Q: The target is N-(5'-phosphoribosyl)anthranilate isomerase from Flavobacteriaceae, with this sequence: MNQVKVCGLKYKENIQELTSLPIDYMGFIFYPSSKRYAGNLDTTLLSDIPSTIKKVGVFVNAKLSEIQDIVTLYCLDYIQLHGAETVEDCNYFYQQNIPIIKAFAITDTFDFKQTAPYEKYCSLFVFDTACKQYGGSGKSFDWTILQSYNGKTPFLLSGGLGLQNIKEALKITHKQLIGFDLNSQLETEIALKDCKQIQTITNIIKHETL

The starting design is a 64-residue minibinder: QRVYNDNFDEGEVYRLIDKFLYDNKDKISEDEDDPEVQEFMEILEERFGLSPKMRARFLSLLFL

A model of the two together, with the target as the first chain:
Amino acid sequence: MNQVKVCGLKYKENIQELTSLPIDYMGFIFYPSSKRYAGNLDTTLLSDIPSTIKKVGVFVNAKLSEIQDIVTLYCLDYIQLHGAETVEDCNYFYQQNIPIIKAFAITDTFDFKQTAPYEKYCSLFVFDTACKQYGGSGKSFDWTILQSYNGKTPFLLSGGLGLQNIKEALKITHKQLIGFDLNSQLETEIALKDCKQIQTITNIIKHETL
Amino acid sequence: QRVYNDNFDEGEVYRLIDKFLYDNKDKISEDEDDPEVQEFMEILEERFGLSPKMRARFLSLLFL
């Protein structure tokens, strides 16, 4: 069954409304320069999220001690390392039994061999196709580059996914593609999620399962 | 002919991204074709010799 991640959650009302949907992950961005920075959220709000929905903290080159503090503070289930974090950074959290998602920015010439050293330490990858996507246009970039990924670590496809292009993304056949990461294309304003559109796209994604 | 430099100062690039976002967060759209985003990325690519891989990484941060 395809998994659904909703990333960039910043507002209490969005978080509370989305707990009624069959989503698998909620992403919270702890990169202070992000318009979707979640670091001001009440910690009790995240502890009230049902255990069926995994809480993912998203970081960009944060200090290792800061990541640990935020994982503890918000009771995160995963960390997503979205910057230039190394295999050694991943090993640090792996030794603490913190599940890791490593994100990679994908281009039409991306060399997937660079993902291999991360496979031991990471539960999941995010393959972010933002460079190849036009926000809101629905135009699919040629995702055939993903067929060059021969690793065993499962991945979520990310980058400009929304109602305009999700049916095209669902045509991708890849053994390790387990779901989709949704963010900016499902907002009425920056960081304010359109929960009706998220419900619609989630039903489309989940309906493709047999 | 473009020559790439994989040894550029990544810390400086991240600081420039942070400043760009601080200065422009209310002015730019969520689209890589935004003229301010294009101009900024061209400056980074030329100044630091960014490869397509590094360009993609930094561009993804603008929309995070």
């Amino acid at each position: 069954m395809n998994q659904v991640k909703v990333c960039g959650l910043k507002y209490k009302e969005n978080i509370q409304e989305l707990t009624s949907l069959p989503i698998d992950y909620m992403g919270f961005i702890f990169y202070p320069s992000s318009k979707r920075y979640a670091g001001n959220l009440d910690t009790t709000l995240l502890s009230d999220i049902p255990s069926t929905i995994k809480k993912v903290g998203v970081f960009v080159n944060a200090k290792l001690s800061e990541i640990q503090d935020i994982v503890t503070l918000y009771c995160l289930d995963y960390i997503q390392l979205h910057g230039a974090e190394t295999v050694e950074d991943c090993n640090y959290f792996y030794q603490q039994n913190i599940p890791i998602i490593k994100a990679f920015a994908i281009t039409d010439t991306f060399d997937f061999k660079q993902t291999a050293p991360y496979e031991k330490y990471c539960s999941l990858f995010v393959f972010d196709t933002a460079c190849k996507q036009y926000g809101g246009s629905g135009k699919s970039f040629d995702w055939t580059i993903l067929q060059s990924y021969n690793g065993k670590t499962p991945f979520l496809l990310s980058g400009g996914l929304g109602l305009q292009n999700i049916k095209e993304a669902l045509k991708i056949t890849h053994k390790q593609l387990i779901g989709f990461d949704l963010n900016s294309q499902l907002e009425t304003e920056i960081a304010l999620k359109d929960c009706k559109q998220i419900q619609t796209i989630t039903n489309i994604i989940k309906h493709e399962t047999l | 002919q473009r020559v790439y430099n994989d040894n550029f100062d990544e810390g400086e690039v991240y600081r420039l991204i942070d400043k760009f976002l601080y200065d422009n967060k209310d002015k730019i759209s969520e689209d890589e074709d935004d003229p301010e985003v294009q101009e900024f990325m061209e400056i980074l690519e030329e100044r630091f010799g960014l490869s397509p891989k590094m360009r993609a990484r930094f561009l993804s941060l603008l929309f995070l």

How does it sit on the target?

A: Every structure and binding outcome here is computed, not measured. On binder helix 1, Y14 hydrogen-bonds to target N61, and D18 to target Y31 and S33. Binder loop residue E30 forms salt bridges with target K35 and R36. Helix 3 lies against target V60 and C131, and the binder's terminal L64 nestles among target I29, V58 and H82.

Q: Call the best binder so far the template. Do D31→S and E46→D strengthen its binding?

A: No; predicted binding about matches the template's. Neither position, in the loop or helix 2, steadily contacts the target before or after. Mutations carry forward only when a step improves the prediction, so these are dropped.

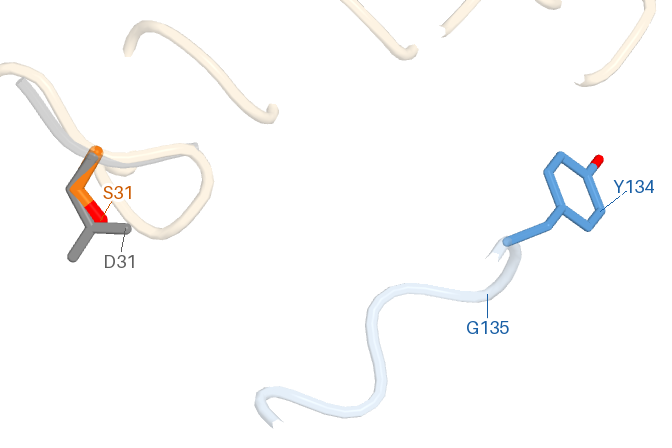
D31→S near target Y134 and G135, with the old side chain gray, the new one orange and target residues blue. Only one of the repeated predictions is pictured each time, with dashes for its possible hydrogen bonds; only those that persist from model to model count as bonds in the text.

Q: True or false: N5→A with Y22→F changes binding very little.

A: False; predicted binding improves, and both join the template. Lacking tyrosine's hydroxyl, F22 on helix 1 settles against target S33, while loop position 5 still makes no lasting contact. Binder S60 also gains a hydrogen bond to target H82. Neither mutation can be credited alone.

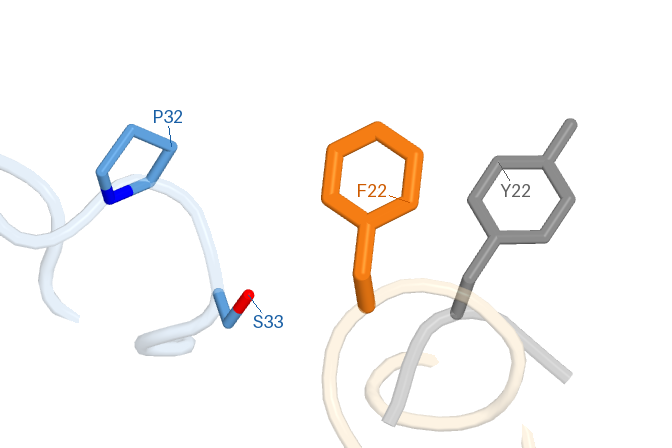
Y22→F beside target P32 and S33.

Q: What happens with Y14→V and L59→R?

A: Predicted binding gets much weaker. The Y14 ring rests on target G83 and A84, which the shorter valine no longer reaches. On helix 3, arginine trades leucine's contact with target C131 for a brush with the target's like-charged K132. Either loss could matter.

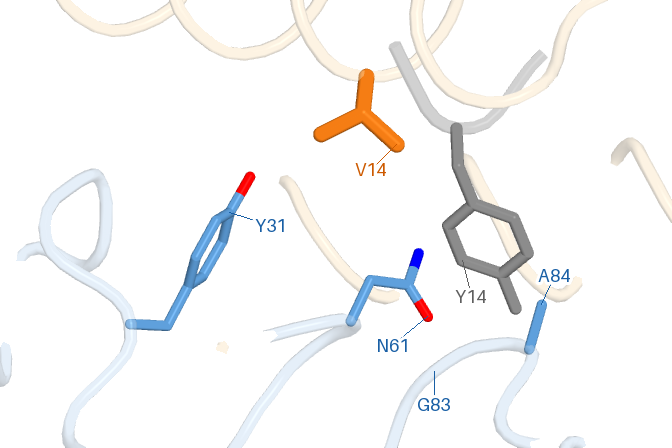
Y14→V with target Y31, N61, G83 and A84.

Q: Do S29→Q and E30→Q bring stronger binding?

A: No, modelled binding weakens. In the binder loop, Q29 gains a hydrogen bond to target K35, but neutral Q30 gives up the salt bridge to target R36. The lost charge probably outweighs the new bond.

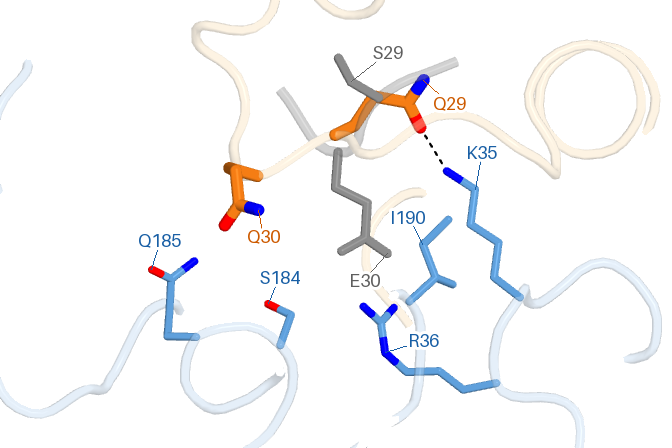
E30→Q and S29→Q with target K35, R36 and Q185.

Q: True or false: L21→F, E32→T and L64→T make little difference.

A: False; predicted binding deteriorates. Binder positions 21 and 32 have marginal contact at most. The smaller, polar T64 keeps target I29 but loses target V58 and H82, suggesting that it underfills a largely hydrophobic pocket.

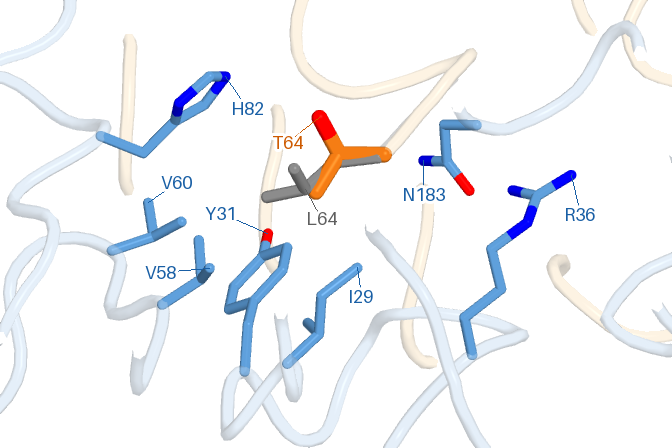
L64→T among target I29, V58 and H82.

Q: What if we go with D18→A and L21→V?

A: Computed binding falls sharply. Alanine cannot reproduce the D18 side chain's hydrogen bonds to target Y31 and S33. Position 21, further along helix 1, only grazes the target either way, so losing aspartate is the likelier cause.

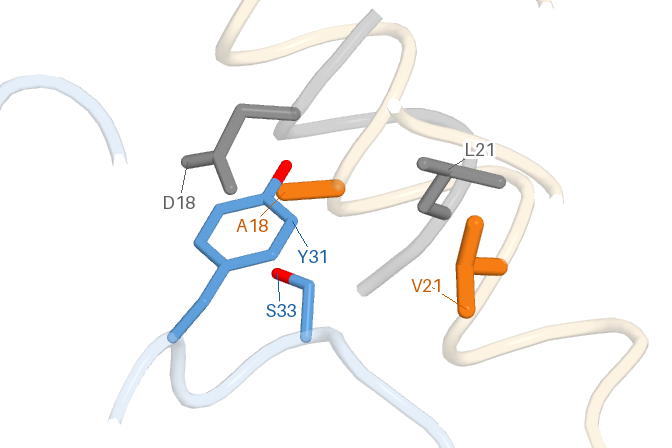
D18→A and L21→V beside target Y31 and S33.

Q: Do E30→Y and F63→I improve on the template?

A: No, binding is predicted to weaken greatly. Y30 still touches target K35 but forms no salt bridge with target R36. On helix 3, I63 loses phenylalanine's contact with target A130 and its backbone hydrogen bond to target N183. Both mutations may contribute.

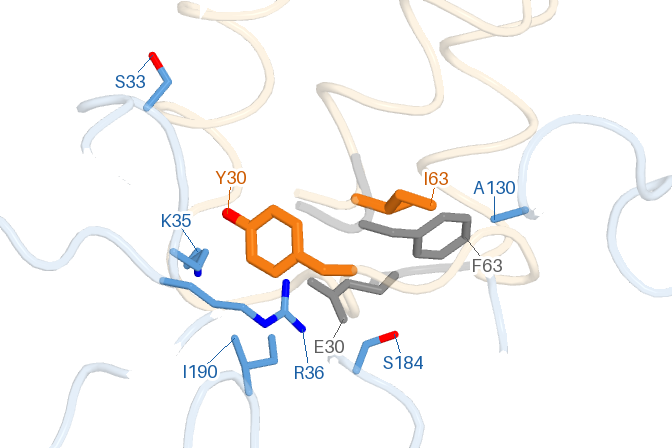
E30→Y and F63→I with target K35, R36 and A130.

Q: True or false: F22→Y with P52→R leaves binding much the same.

A: True, as modelled. On helix 3, proline only skims target T107, whereas arginine forms a salt bridge with target D108. Meanwhile, Y22 loosens its contact with target S33. The effects may cancel, or both may be small.

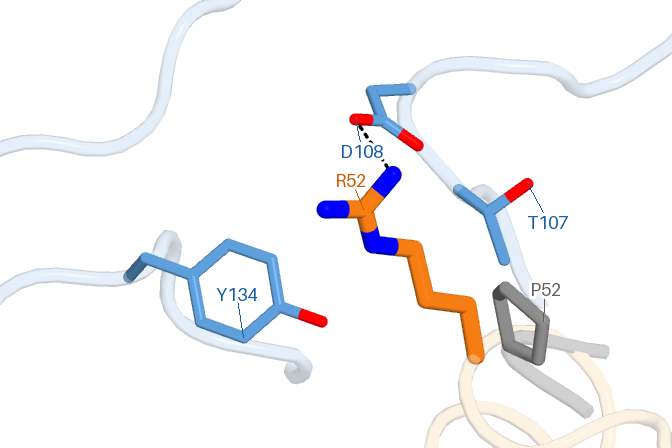
P52→R near target T107, D108 and Y134.

Q: What happens with K25→P and E30→D?

A: Predicted binding gets weaker. In the binder loop, K25 hydrogen-bonds to target P32 and, through its own backbone, to target K35. Proline, rigid and without a backbone NH, keeps neither bond. D30 retains the salt bridge to target R36, so suspicion falls on proline.

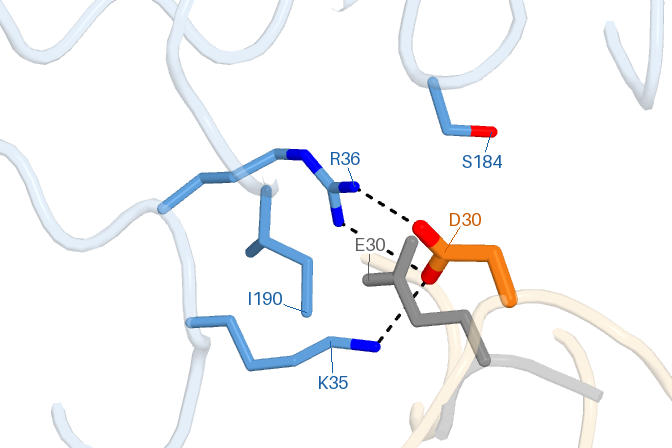
E30→D with target K35, R36, S184 and I190.

Q: Does pairing E30→D with F22→R strengthen binding?

A: No; the prediction roughly matches the template's. D30 pairs with both target K35 and R36 but loses glutamate's contact with target I190, while R22 hardly reaches target S33. The shorter acid appears tolerated, which further implicates proline in the previous step.

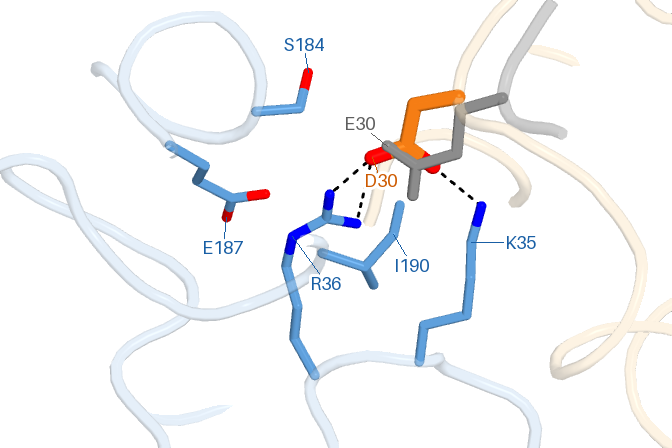
E30→D near target K35, R36 and E187.

Q: True or false: K25→I with R55→M changes binding very little.

A: False; computed binding deteriorates greatly. I25 stays against target K35 but loses lysine's hydrogen bonds. On helix 3, R55 lies against target C131, whereas methionine meets target Y134 instead. This step cannot separate the two effects.

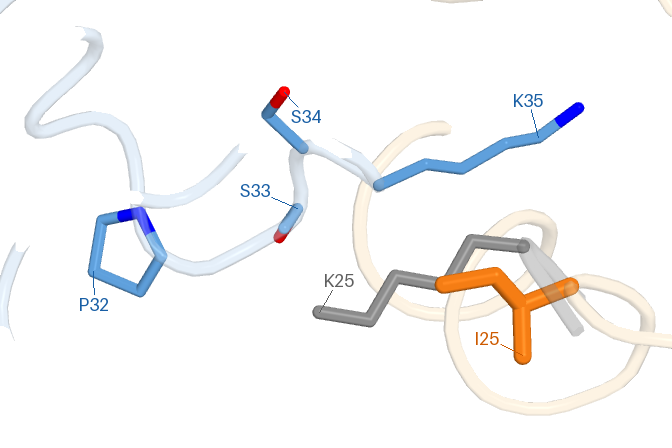
K25→I alongside target P32, S33, S34 and K35.

Q: What comes of E32→Y, R55→E and F63→G?

A: Predicted binding gets far weaker, and the binder shifts position. None of the new residues holds a steady contact. Position 55 loses target C131, and position 63 loses target A130 along with backbone hydrogen bonds to target R36 and N183. Flexible glycine may loosen the end of helix 3, though the charge reversal at 55 could also matter.

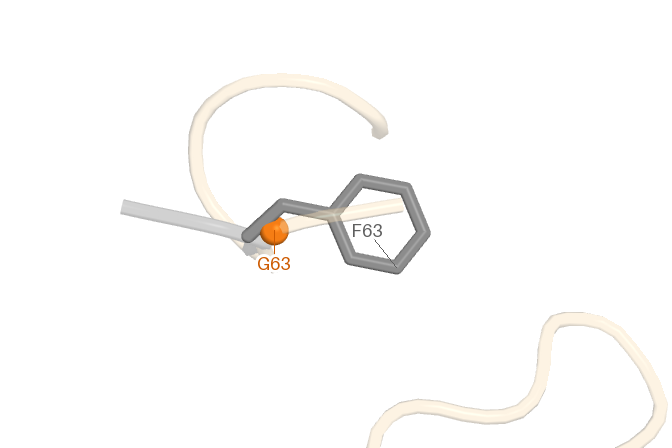
F63→G with the old binder laid onto the new pose and no target residue close enough to draw.

Q: Do F22→N, S60→K and L64→E give stronger binding?

A: No, expected binding weakens drastically. The binder cannot be placed reliably, so its new contacts are unknown. In the template, little S60 on helix 3 hydrogen-bonds to target H82 and D128, where lysine may not fit. Glutamate would put a charge in the pocket that L64 fills, and N22 removes the ring beside target S33.

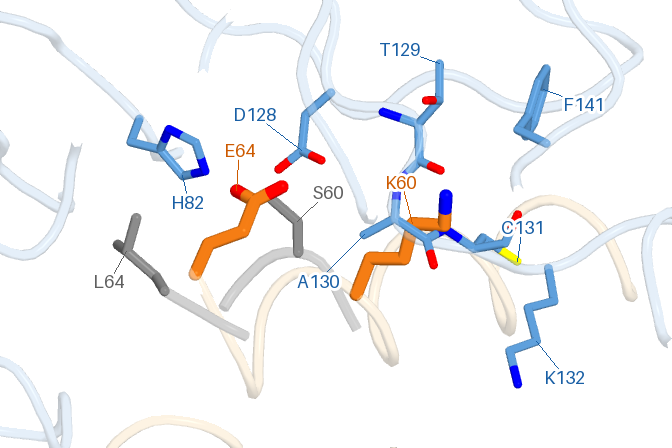
L64→E and S60→K, laid onto the earlier design's pose, with target H82, D128 and A130.

Q: True or false: F22→Y with E30→D has little effect.

A: True, by prediction. D30 again forms salt bridges with target K35 and R36. Y22 loses contact with target S33 at no clear net cost, so that contact seems dispensable.

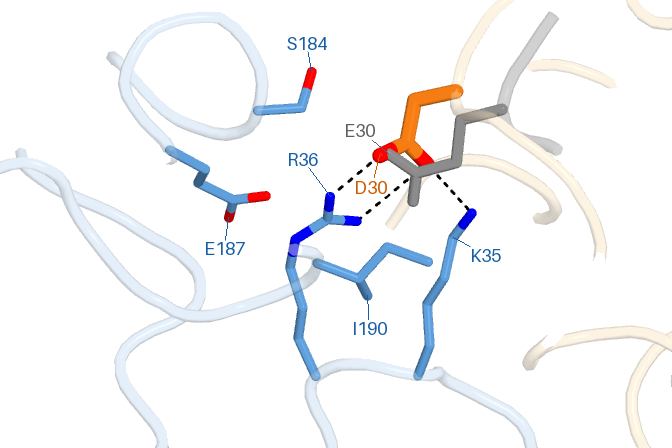
E30→D beside target K35, R36 and S184.

Q: What happens with E30→Y and F63→Y?

A: Modelled binding gets much weaker. Y30 preserves contact with target K35 and I190, and Y63 with target A130. Yet the salt bridge to target R36 and the backbone hydrogen bond to target N183 disappear. Packing alone apparently cannot replace these polar links.

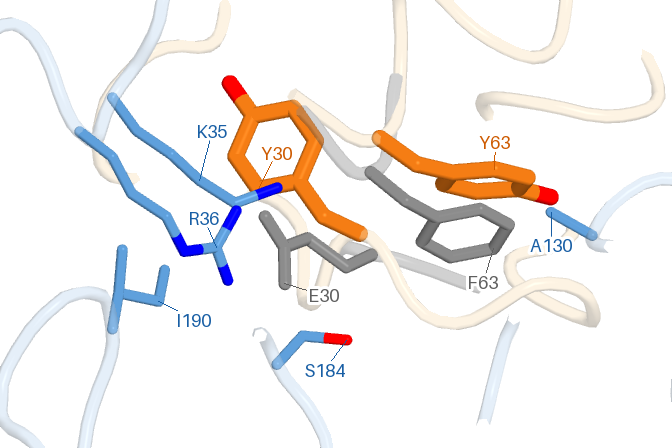
E30→Y and F63→Y with target K35, R36, A130 and I190.

Q: Do V13→L and P52→R bring stronger binding?

A: Yes, stronger binding is predicted, and both enter the template. R52 lies along target T107, D108 and T109, pairing its charge with the aspartate. Position 13 on helix 1 has no steady contact before or after, although neighbouring Y14 now reaches target V60. Since P52→R brings no net gain alongside F22→Y, L13 may help indirectly.

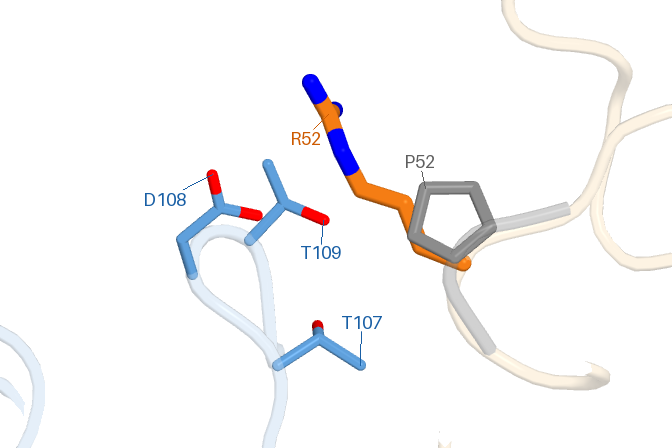
P52→R with target T107, D108 and T109.

Q: True or false: K25→I with R52→P changes this template's binding very little.

A: True in the prediction, so K25 and R52 stay. The hydrogen bond to target P32 and the salt bridge to target D108 both vanish, so the contacts don't explain the result. Neither seems essential here, which hints that R55→M drives the earlier loss with K25→I, although the templates differ.

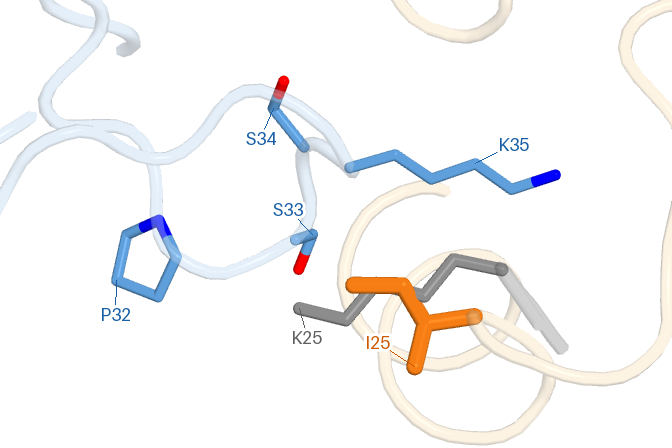
K25→I near target P32, S33, S34 and K35.

Q: What if we go with E30→D, R57→I and F63→H?

A: Predicted binding improves, and all three are kept. D30 adds a salt bridge with target K35 to the one with target R36. H63 gives up contact with target A130 but preserves the backbone hydrogen bonds to target R36 and N183. On helix 3, I57 only brushes target A105, much as arginine does. E30→D brings no gain in its other pairings, so its partners here may contribute, but neither is isolated.

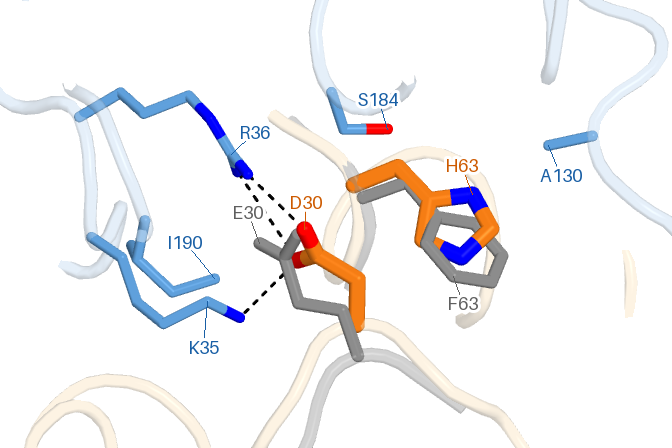
E30→D and F63→H with target K35, R36 and A130.

Q: Which design is best overall?

A: The one carrying N5→A, V13→L, Y22→F, E30→D, P52→R, R57→I and F63→H. It is predicted to bind far better than the start, with a confidently modelled interface.

Its sequence is: QRVYADNFDEGELYRLIDKFLFDNKDKISDDEDDPEVQEFMEILEERFGLSRKMRAIFLSLLHL

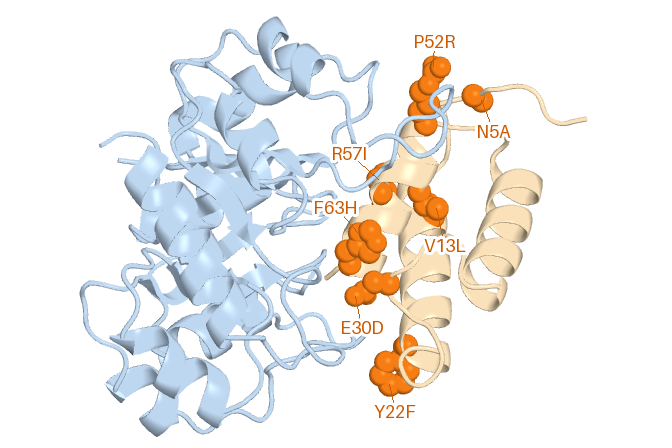
The final complex, with the target pale blue, the binder pale orange and side chains that differ from the start as orange spheres.

Q: What does this target want from a binder?

A: Because the mutations come in groups, the lessons are inferences. The predictions favor an acid at binder position 30, facing target K35 and R36. On helix 1, they favor aspartate at 18 for hydrogen bonding to target Y31, and a large ring at 14 against target G83 and A84.

Along helix 3 and the tail, they favor keeping R55 and L59 near target Y134 and C131, a small hydrogen-bonding serine at 60, and hydrophobic leucine at 64. Position 63 suits histidine or phenylalanine, which both allow the backbone bonds to target R36 and N183. Binder positions 22 and 52 are more forgiving.

The predictions argue against removing the acids at binder positions 18 and 30, proline at 25, shrinking 14, replacing R55, glycine at 63, and charged residues at 59, 60 or 64.